A valine with its backbone open to hydrogen bonding marked one end of the site, on the first strand of the target, a bacterial RelE/ParE family toxin. The structures and outcomes described here all came from computation, and none was confirmed by experiment.

Target sequence: MKVRFLEIAEIELDQAVHWYGAQAPGLGDAFLIEVLSAADRIASLPEAWHLLGKGIRRCRLSRFPYGLIYTIDDGIVLVLAVAHLHRRPDYWRDRLQR

Starting binder sequence: NEEEEELEEEARRLIRLVREFRRIIRRLPDLEAPIRLYLARHFLRRIREMRRRIGGKSEELQEELEEEEEEVEELEEELEEEDEEERRRRQ

Modelled complex:
């Protein structure tokens, strides 16, 4: 199934990559690989991951406190957020409105 | 010397991660081009930075990094062509 990221989710990804890159050598690289691996899992089994309600799901990264927040729309996986798990659990809710 | 060993370990980790990136991205043609291009460009920058830091300290690592750089450059070119073709088809 095709996977697309919202622009705001791409911005979140870039911000996390730079933040981890500043913390230790190679952490940004590792974070990107984990995001890619999560996207692979979602594309392979789009309905296998934790349901948050209203058709919105979360696939967690294994080694980082982040998850990909996504929905399935017209046969496409749409990633709404690259979200730190300790943030408010529904801060991305507005991204489906308007 | 310890600094050189740490640098070489960093280089080997980067090479491993680039190979993993290349392996996964080829299985994920469904991931749209903007994200795939972002990843390819990120790793190209990282490879080039590492090659500069290694310099002449390890011919072996330079050869490995050069190989990965060439492979990711080819991938980036393919992804750019795919993105352009997709845009043309939408018109």
């Amino acid at each position: 199934m095709k996977v697309r990221f919202l622009e705001i989710a791409e911005i979140e990804l870039d911000q996390a990559v730079h933040w981890y890159g500043a913390q230790a050598p190679g952490l940004g690289d590792a974070f990107l690989i984990e995001v890619l691996s999560a996207a692979d899992r979602i594309a392979s089994l789009p309905e296998a991951w934790h349901l948050l309600g209203k058709g919105i799901r979360r696939c967690r990264l294994s080694r980082f406190p982040y998850g990909l927040i996504y929905t399935i729309d017209d046969g496409i996986v749409l990633v709404l957020a690259v979200a730190h798990l300790h943030r408010r659990p529904d801060y991305w809710r507005d991204r489906l409105q308007r | 010397n310890e600094e050189e060993e740490e640098l070489e370990e960093e280089a080997r980790r980067l090479i491993r991660l680039v190979r993993e990136f290349r392996r996964i991205i080829r299985r994920l043609p469904d991931l749209e081009a903007p994200i795939r291009l972002y990843l390819a460009r990120h790793f190209l920058r990282r490879i080039r930075e590492m090659r500069r830091r290694i310099g002449g300290k390890s011919e072996e690592l330079q050869e490995e990094l050069e190989e990965e750089e060439e492979e990711v450059e080819e991938l980036e070119e393919e992804l750019e062509e795919e993105d352009e073709e997709e845009r043309r088809r939408r018109q």

The 91-residue minibinder had three helices. The loop joining the first two lay along that valine, target Val3, while those helices covered the target's Leu32, Ile33 and Leu36 and reached its acidic Asp14, Asp29 and Asp40. Each variant was built on the working design, the best so far, and compared with it. All substitutions were in the binder.

With proline in place of loop residue Glu32 and alanine in place of Glu84, the binder was predicted to grip far less tightly. Glu32 had formed a salt bridge with target Arg4 and a backbone hydrogen bond with Val3, while Glu84, in the third helix, had no steady contact. No reliable pose emerged to explain the loss.

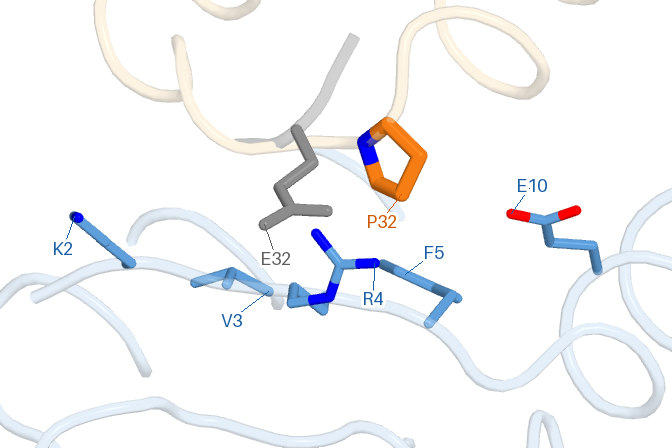
Proline in place of Glu32 near target Lys2, Val3 and Arg4, with the old side chain gray, the new one orange and target residues blue. These views use one predicted model apiece and draw its polar contacts as dashes; a bond that most other predictions lack is treated as absent in the text.

For alanine in place of Leu14 and tyrosine in place of Asp30, the prediction was much worse. First-helix Leu14 had only grazed the target, but Asp30, in the loop, had hydrogen-bonded to target Met1's backbone and packed against Lys2. Tyrosine kept the backbone link to Val3 but turned toward target Asp40 and Ala43, perhaps loosening the hold on the strand.

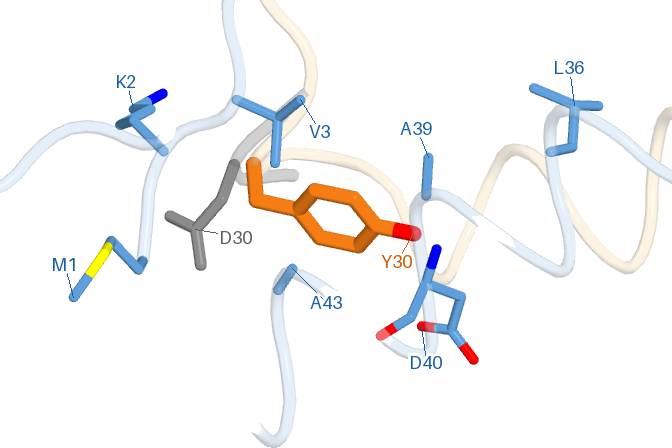
Tyrosine in place of Asp30, with target Met1, Val3, Asp40 and Ala43.

Phenylalanine in place of Ile25, valine in place of Leu28, tyrosine in place of Asp30 and isoleucine in place of Leu31 compromised predicted affinity. Position 25, in the first helix, lost target Leu36, although the loop's Val28 picked it up. Tyr30 again left target Met1, and Ile31 traded Phe5 for Ala39.

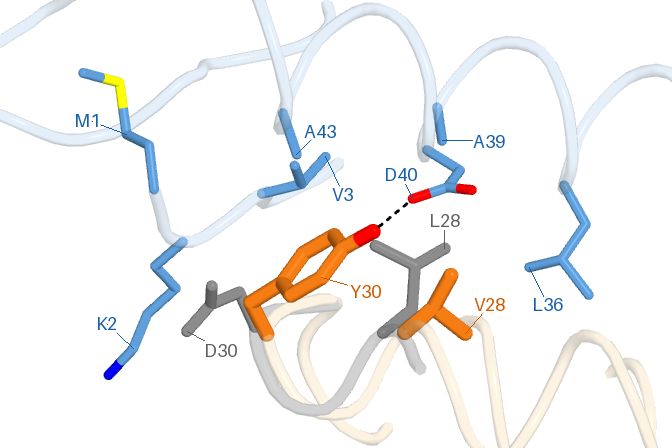
Tyrosine in place of Asp30 and valine in place of Leu28, with target Val3, Leu36 and Asp40.

After valine in place of Phe21 and glutamate in place of Phe43, computed affinity fell sharply. Position 21, in the first helix, shifted from target Leu36 to Ile33. Second-helix Phe43 had covered target Asp29 and Ile33, and glutamate put a negative charge beside that aspartate, a likely source of repulsion.

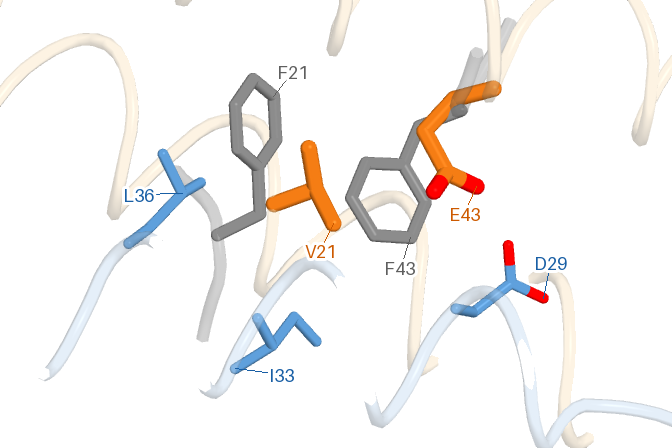
Glutamate in place of Phe43 and valine in place of Phe21, with target Asp29, Ile33 and Leu36.

Methionine in place of Phe21, tyrosine in place of Arg27, asparagine in place of Asp30 and phenylalanine in place of Tyr38 were expected to weaken binding greatly. Positions 21 and 27 lost their hold on target Leu36 and Asp40, and Asn30 lacked the hydrogen bond to Met1. In the second helix, Phe38 packed as tyrosine had but offered no hydroxyl to target Asp14.

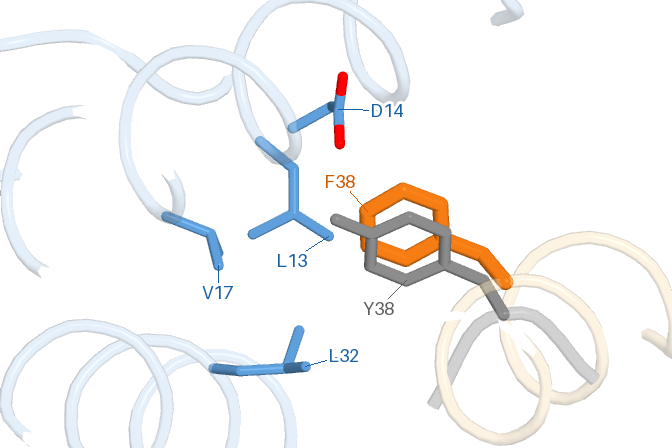
Phenylalanine in place of Tyr38, with target Leu13, Asp14 and Leu32.

With methionine in place of Leu17, glycine in place of Leu31, alanine in place of Ile35 and methionine in place of Leu39, the modelled grip was about as tight. First-helix Met17 traded target Ile33 for Ala30, and Gly31 only brushed the strand. In the second helix, Ala35 kept target Phe5, and Met39 kept Leu32 and Leu36. Binder Asp30 lost its backbone bond to Val3, so that bond seemed dispensable here. The working design stayed unchanged.

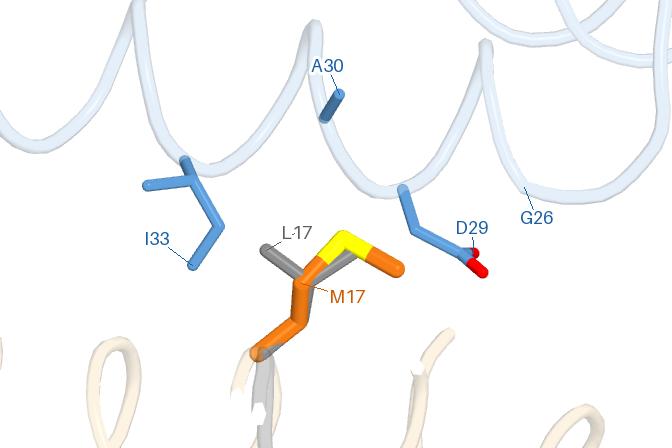
Methionine in place of Leu17, with target Asp29, Ala30 and Ile33.

For alanine in place of Phe21, serine in place of Leu28, proline in place of Glu32 and glutamate in place of Arg89, the prediction was better. Ser28 hydrogen-bonded to target Asp40, arguably suiting a carboxylate better than leucine had, although binder Arg27 lost its salt bridge there. Pro32 rested on Val3. Ala21 gave up target Leu36, which binder Ile35 picked up, and third-helix Glu89 made no steady contact. Proline's different fate here suggested that its companions mattered. All four substitutions entered the working design.

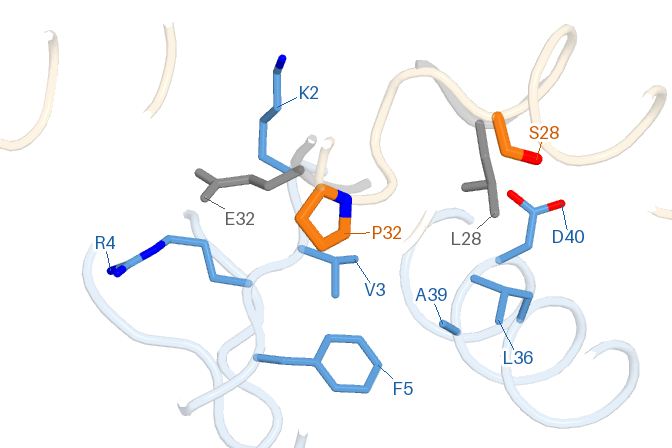
Proline in place of Glu32 and serine in place of Leu28, with target Val3, Arg4 and Asp40.

Glutamate in place of Asp30 and histidine in place of Tyr38 severely compromised predicted affinity, and no trustworthy pose was found. The longer acid and the shorter ring may have been unable to reproduce the hydrogen bonds to target Met1 and Asp14.

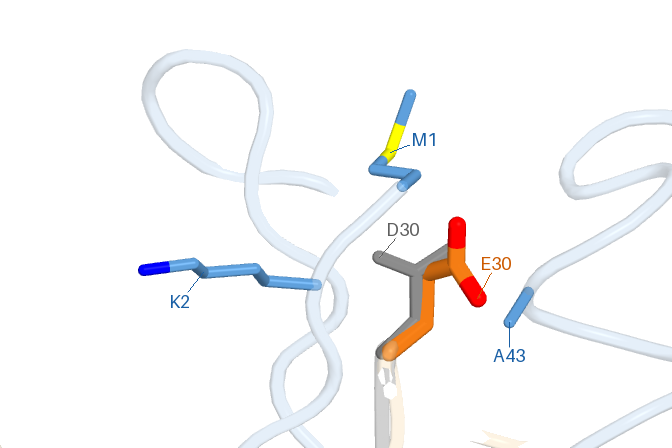
Glutamate in place of Asp30, with target Met1, Lys2 and Ala43.

After alanine in place of Ile24, leucine in place of Tyr38, alanine in place of Leu39 and asparagine in place of Arg46, computed affinity dropped steeply. First-helix Ala24 no longer reached target Ile33 or Leu36. Leu38 lost target Leu13 and Asp14, though it and Ala39 still touched Leu32. Second-helix Asn46 reduced a salt bridge with target Asp29 to a hydrogen bond. Nonpolar and polar losses probably added up.

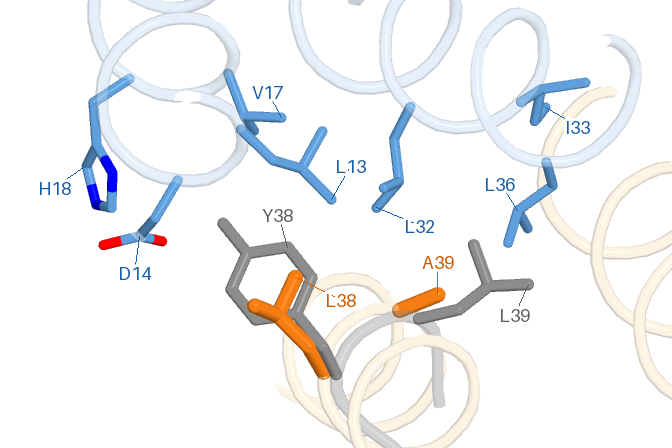
Leucine in place of Tyr38 and alanine in place of Leu39, with target Leu13, Asp14 and Leu32.

Proline in place of Glu10, threonine in place of Asp30, tryptophan in place of Arg46 and tyrosine in place of Arg90 were expected to weaken binding drastically. The original residues had sat by target Pro25, Met1, Asp29 and Arg4, respectively. Proline might have disturbed the first helix, and tryptophan could not form a salt bridge, but without a dependable pose the cause stayed open.

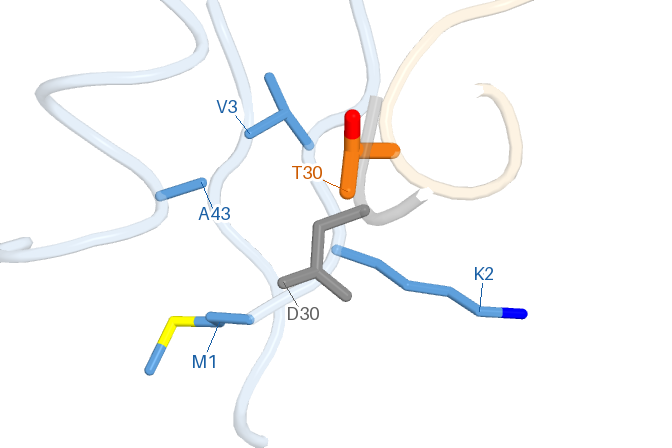
Threonine in place of Asp30, with target Met1, Lys2 and Val3.

With isoleucine in place of Arg26 and serine in place of Leu39, the binder was predicted to grip more tightly. Position 26, in the first helix, had no steady contact either way. Ser39 touched target Leu32 and Leu36, where leucine had by then touched only Leu32. Binder Leu17 gained target Ile33 and Pro32 gained Arg4, while some other packing lapsed. The smaller side chain may have let the helices settle differently, though neither substitution was tested alone. Both joined the working design.

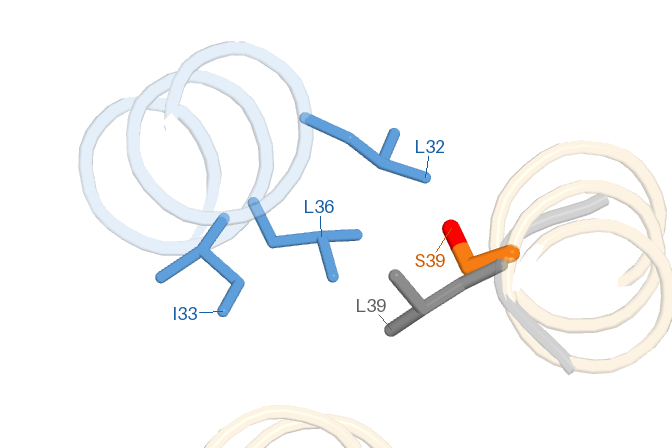
Serine in place of Leu39, with target Leu32, Ile33 and Leu36.

For phenylalanine in place of Ala21 and methionine in place of Ser39, the prediction was worse. Phe21 regained target Leu36, and Met39 added Ile33. The richer contacts did not explain the decline, though bulk at both positions may have strained the fit.

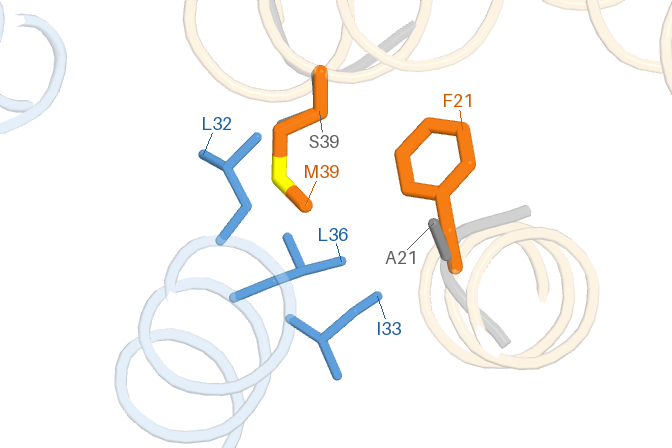
Methionine in place of Ser39 and phenylalanine in place of Ala21, with target Leu32, Ile33 and Leu36.

Tyrosine in place of Glu20, valine in place of Ile24, phenylalanine in place of Pro32 and histidine in place of Arg90 lowered predicted affinity. The first two kept target Ile33 and Leu36, and His90 removed a like-charge pairing with Arg4. Phe32 reached target Lys2 and Ile76 and bonded to Val3's backbone, but left Phe5. Binder Asp30 meanwhile lost its hydrogen bond to Met1, which may have outweighed the gains.

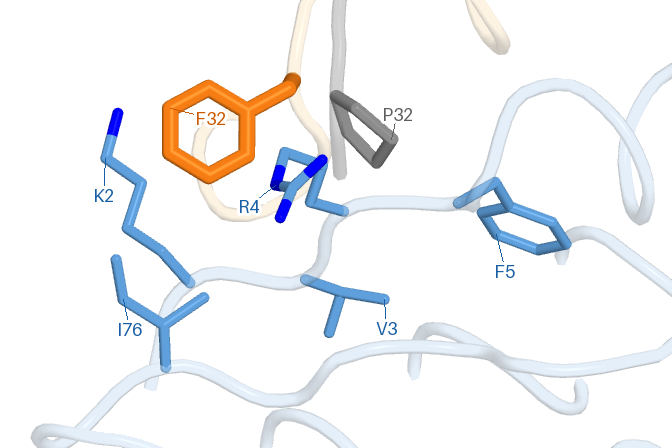
Phenylalanine in place of Pro32, with target Lys2, Val3, Phe5 and Ile76.

After arginine in place of Asp30 and glutamate in place of Ser39, computed affinity decreased greatly. Arg30 gave up the hydrogen bond to target Met1 for a salt bridge with Asp40 and a hydrogen bond with Ser44. Glu39 lay against target Leu32 and Leu36, where burying a charge was probably costly.

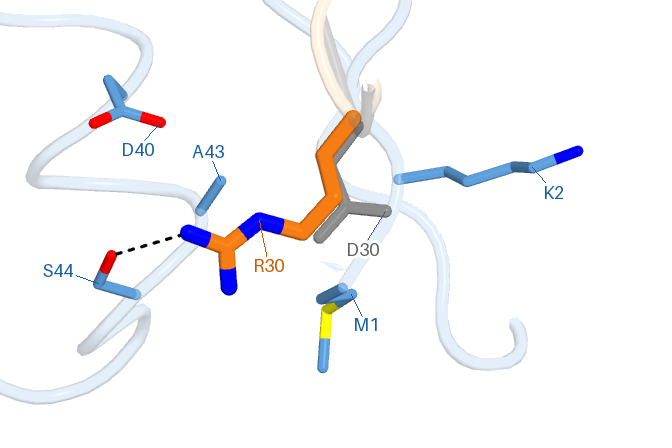
Arginine in place of Asp30, with target Met1, Asp40 and Ser44.

Lysine in place of Pro29, valine in place of Leu31, histidine in place of Tyr38 and isoleucine in place of Phe43 were expected to weaken binding severely, and yielded no credible pose. The two loop residues had grazed target Lys2 and touched Ala39. Both original aromatic rings had packed on target Leu32, so replacing them may have undermined the second helix's footing.

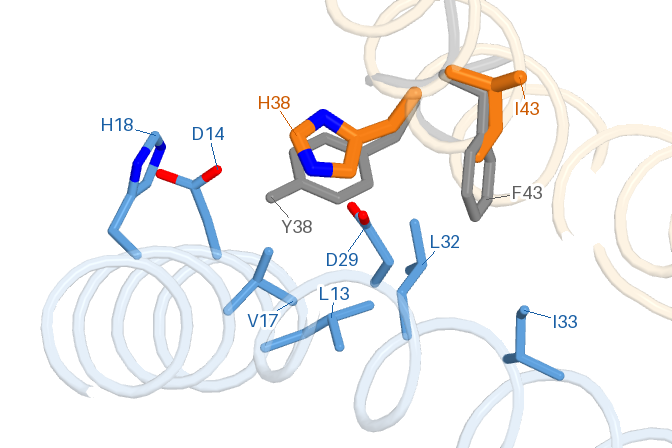
Histidine in place of Tyr38 and isoleucine in place of Phe43, with target Asp14, Leu32 and Ile33.

With tryptophan in place of Ile24, asparagine in place of Ser28, phenylalanine in place of Asp30 and tryptophan in place of His42, the modelled grip was looser. Asn28 kept the hydrogen bond to target Asp40. Second-helix Trp42 kept histidine's bond to target Asp29 and spread onto Val17, His18 and Gly28. However, Trp24 lost target Leu36 and Phe30 lost Met1 and Lys2, which plausibly cost more.

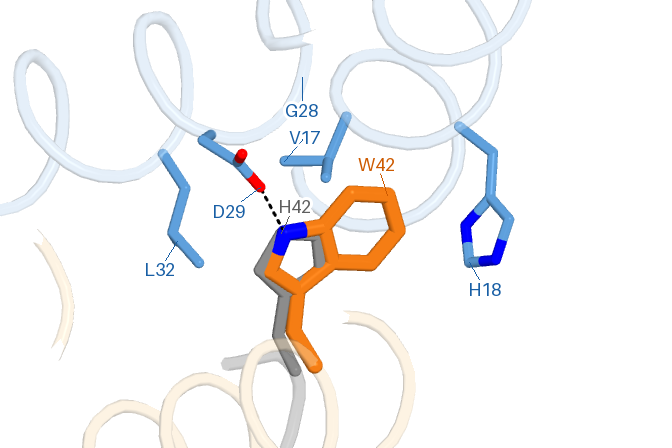
Tryptophan in place of His42, with target Val17, His18, Asp29 and Leu32.

The best design overall carried Ala21, Ile26, Ser28, Pro32, Ser39 and Glu89. It had a confidently modelled interface and was predicted to bind far better than the start.

Final binder sequence: NEEEEELEEEARRLIRLVREARRIIIRSPDLPAPIRLYSARHFLRRIREMRRRIGGKSEELQEELEEEEEEVEELEEELEEEDEEERRERQ

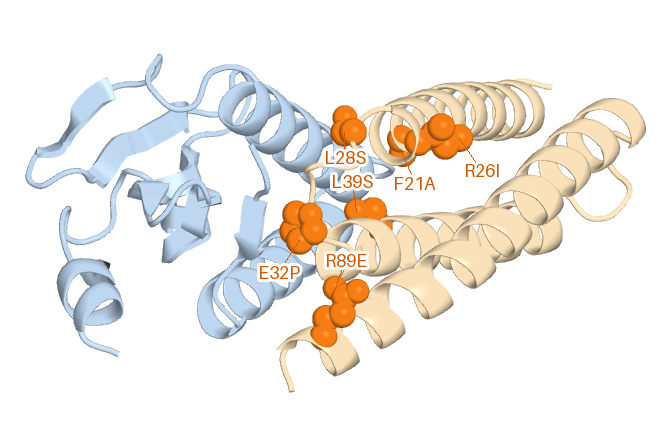
The final complex, with the target pale blue, the binder pale orange and side chains that differ from the start as orange spheres.

Because substitutions always came in groups, the lessons for single positions remained inferences. In the binder's loop, the predictions favored aspartate at 30, bonded to target Met1's backbone; every variant replacing it fared worse, even with new contacts. They also favored serine at 28 facing target Asp40, together with proline at 32 lying along Val3, Arg4 and Phe5.

In the second helix, they favored Tyr38 for its ring and its hydroxyl to target Asp14, Phe43 over Leu32 and Ile33, and a hydrogen-bond donor at 42 and a positive charge at 46 for Asp29. Target Ile33 and Leu36 were best served by aliphatic Leu17 and Ile24, alongside small residues at 21 and 39. The features to avoid were acids at 39 or 43, bulk at both 21 and 39, and extra contacts gained at the expense of the hydrogen bonds to target Met1 and Asp14.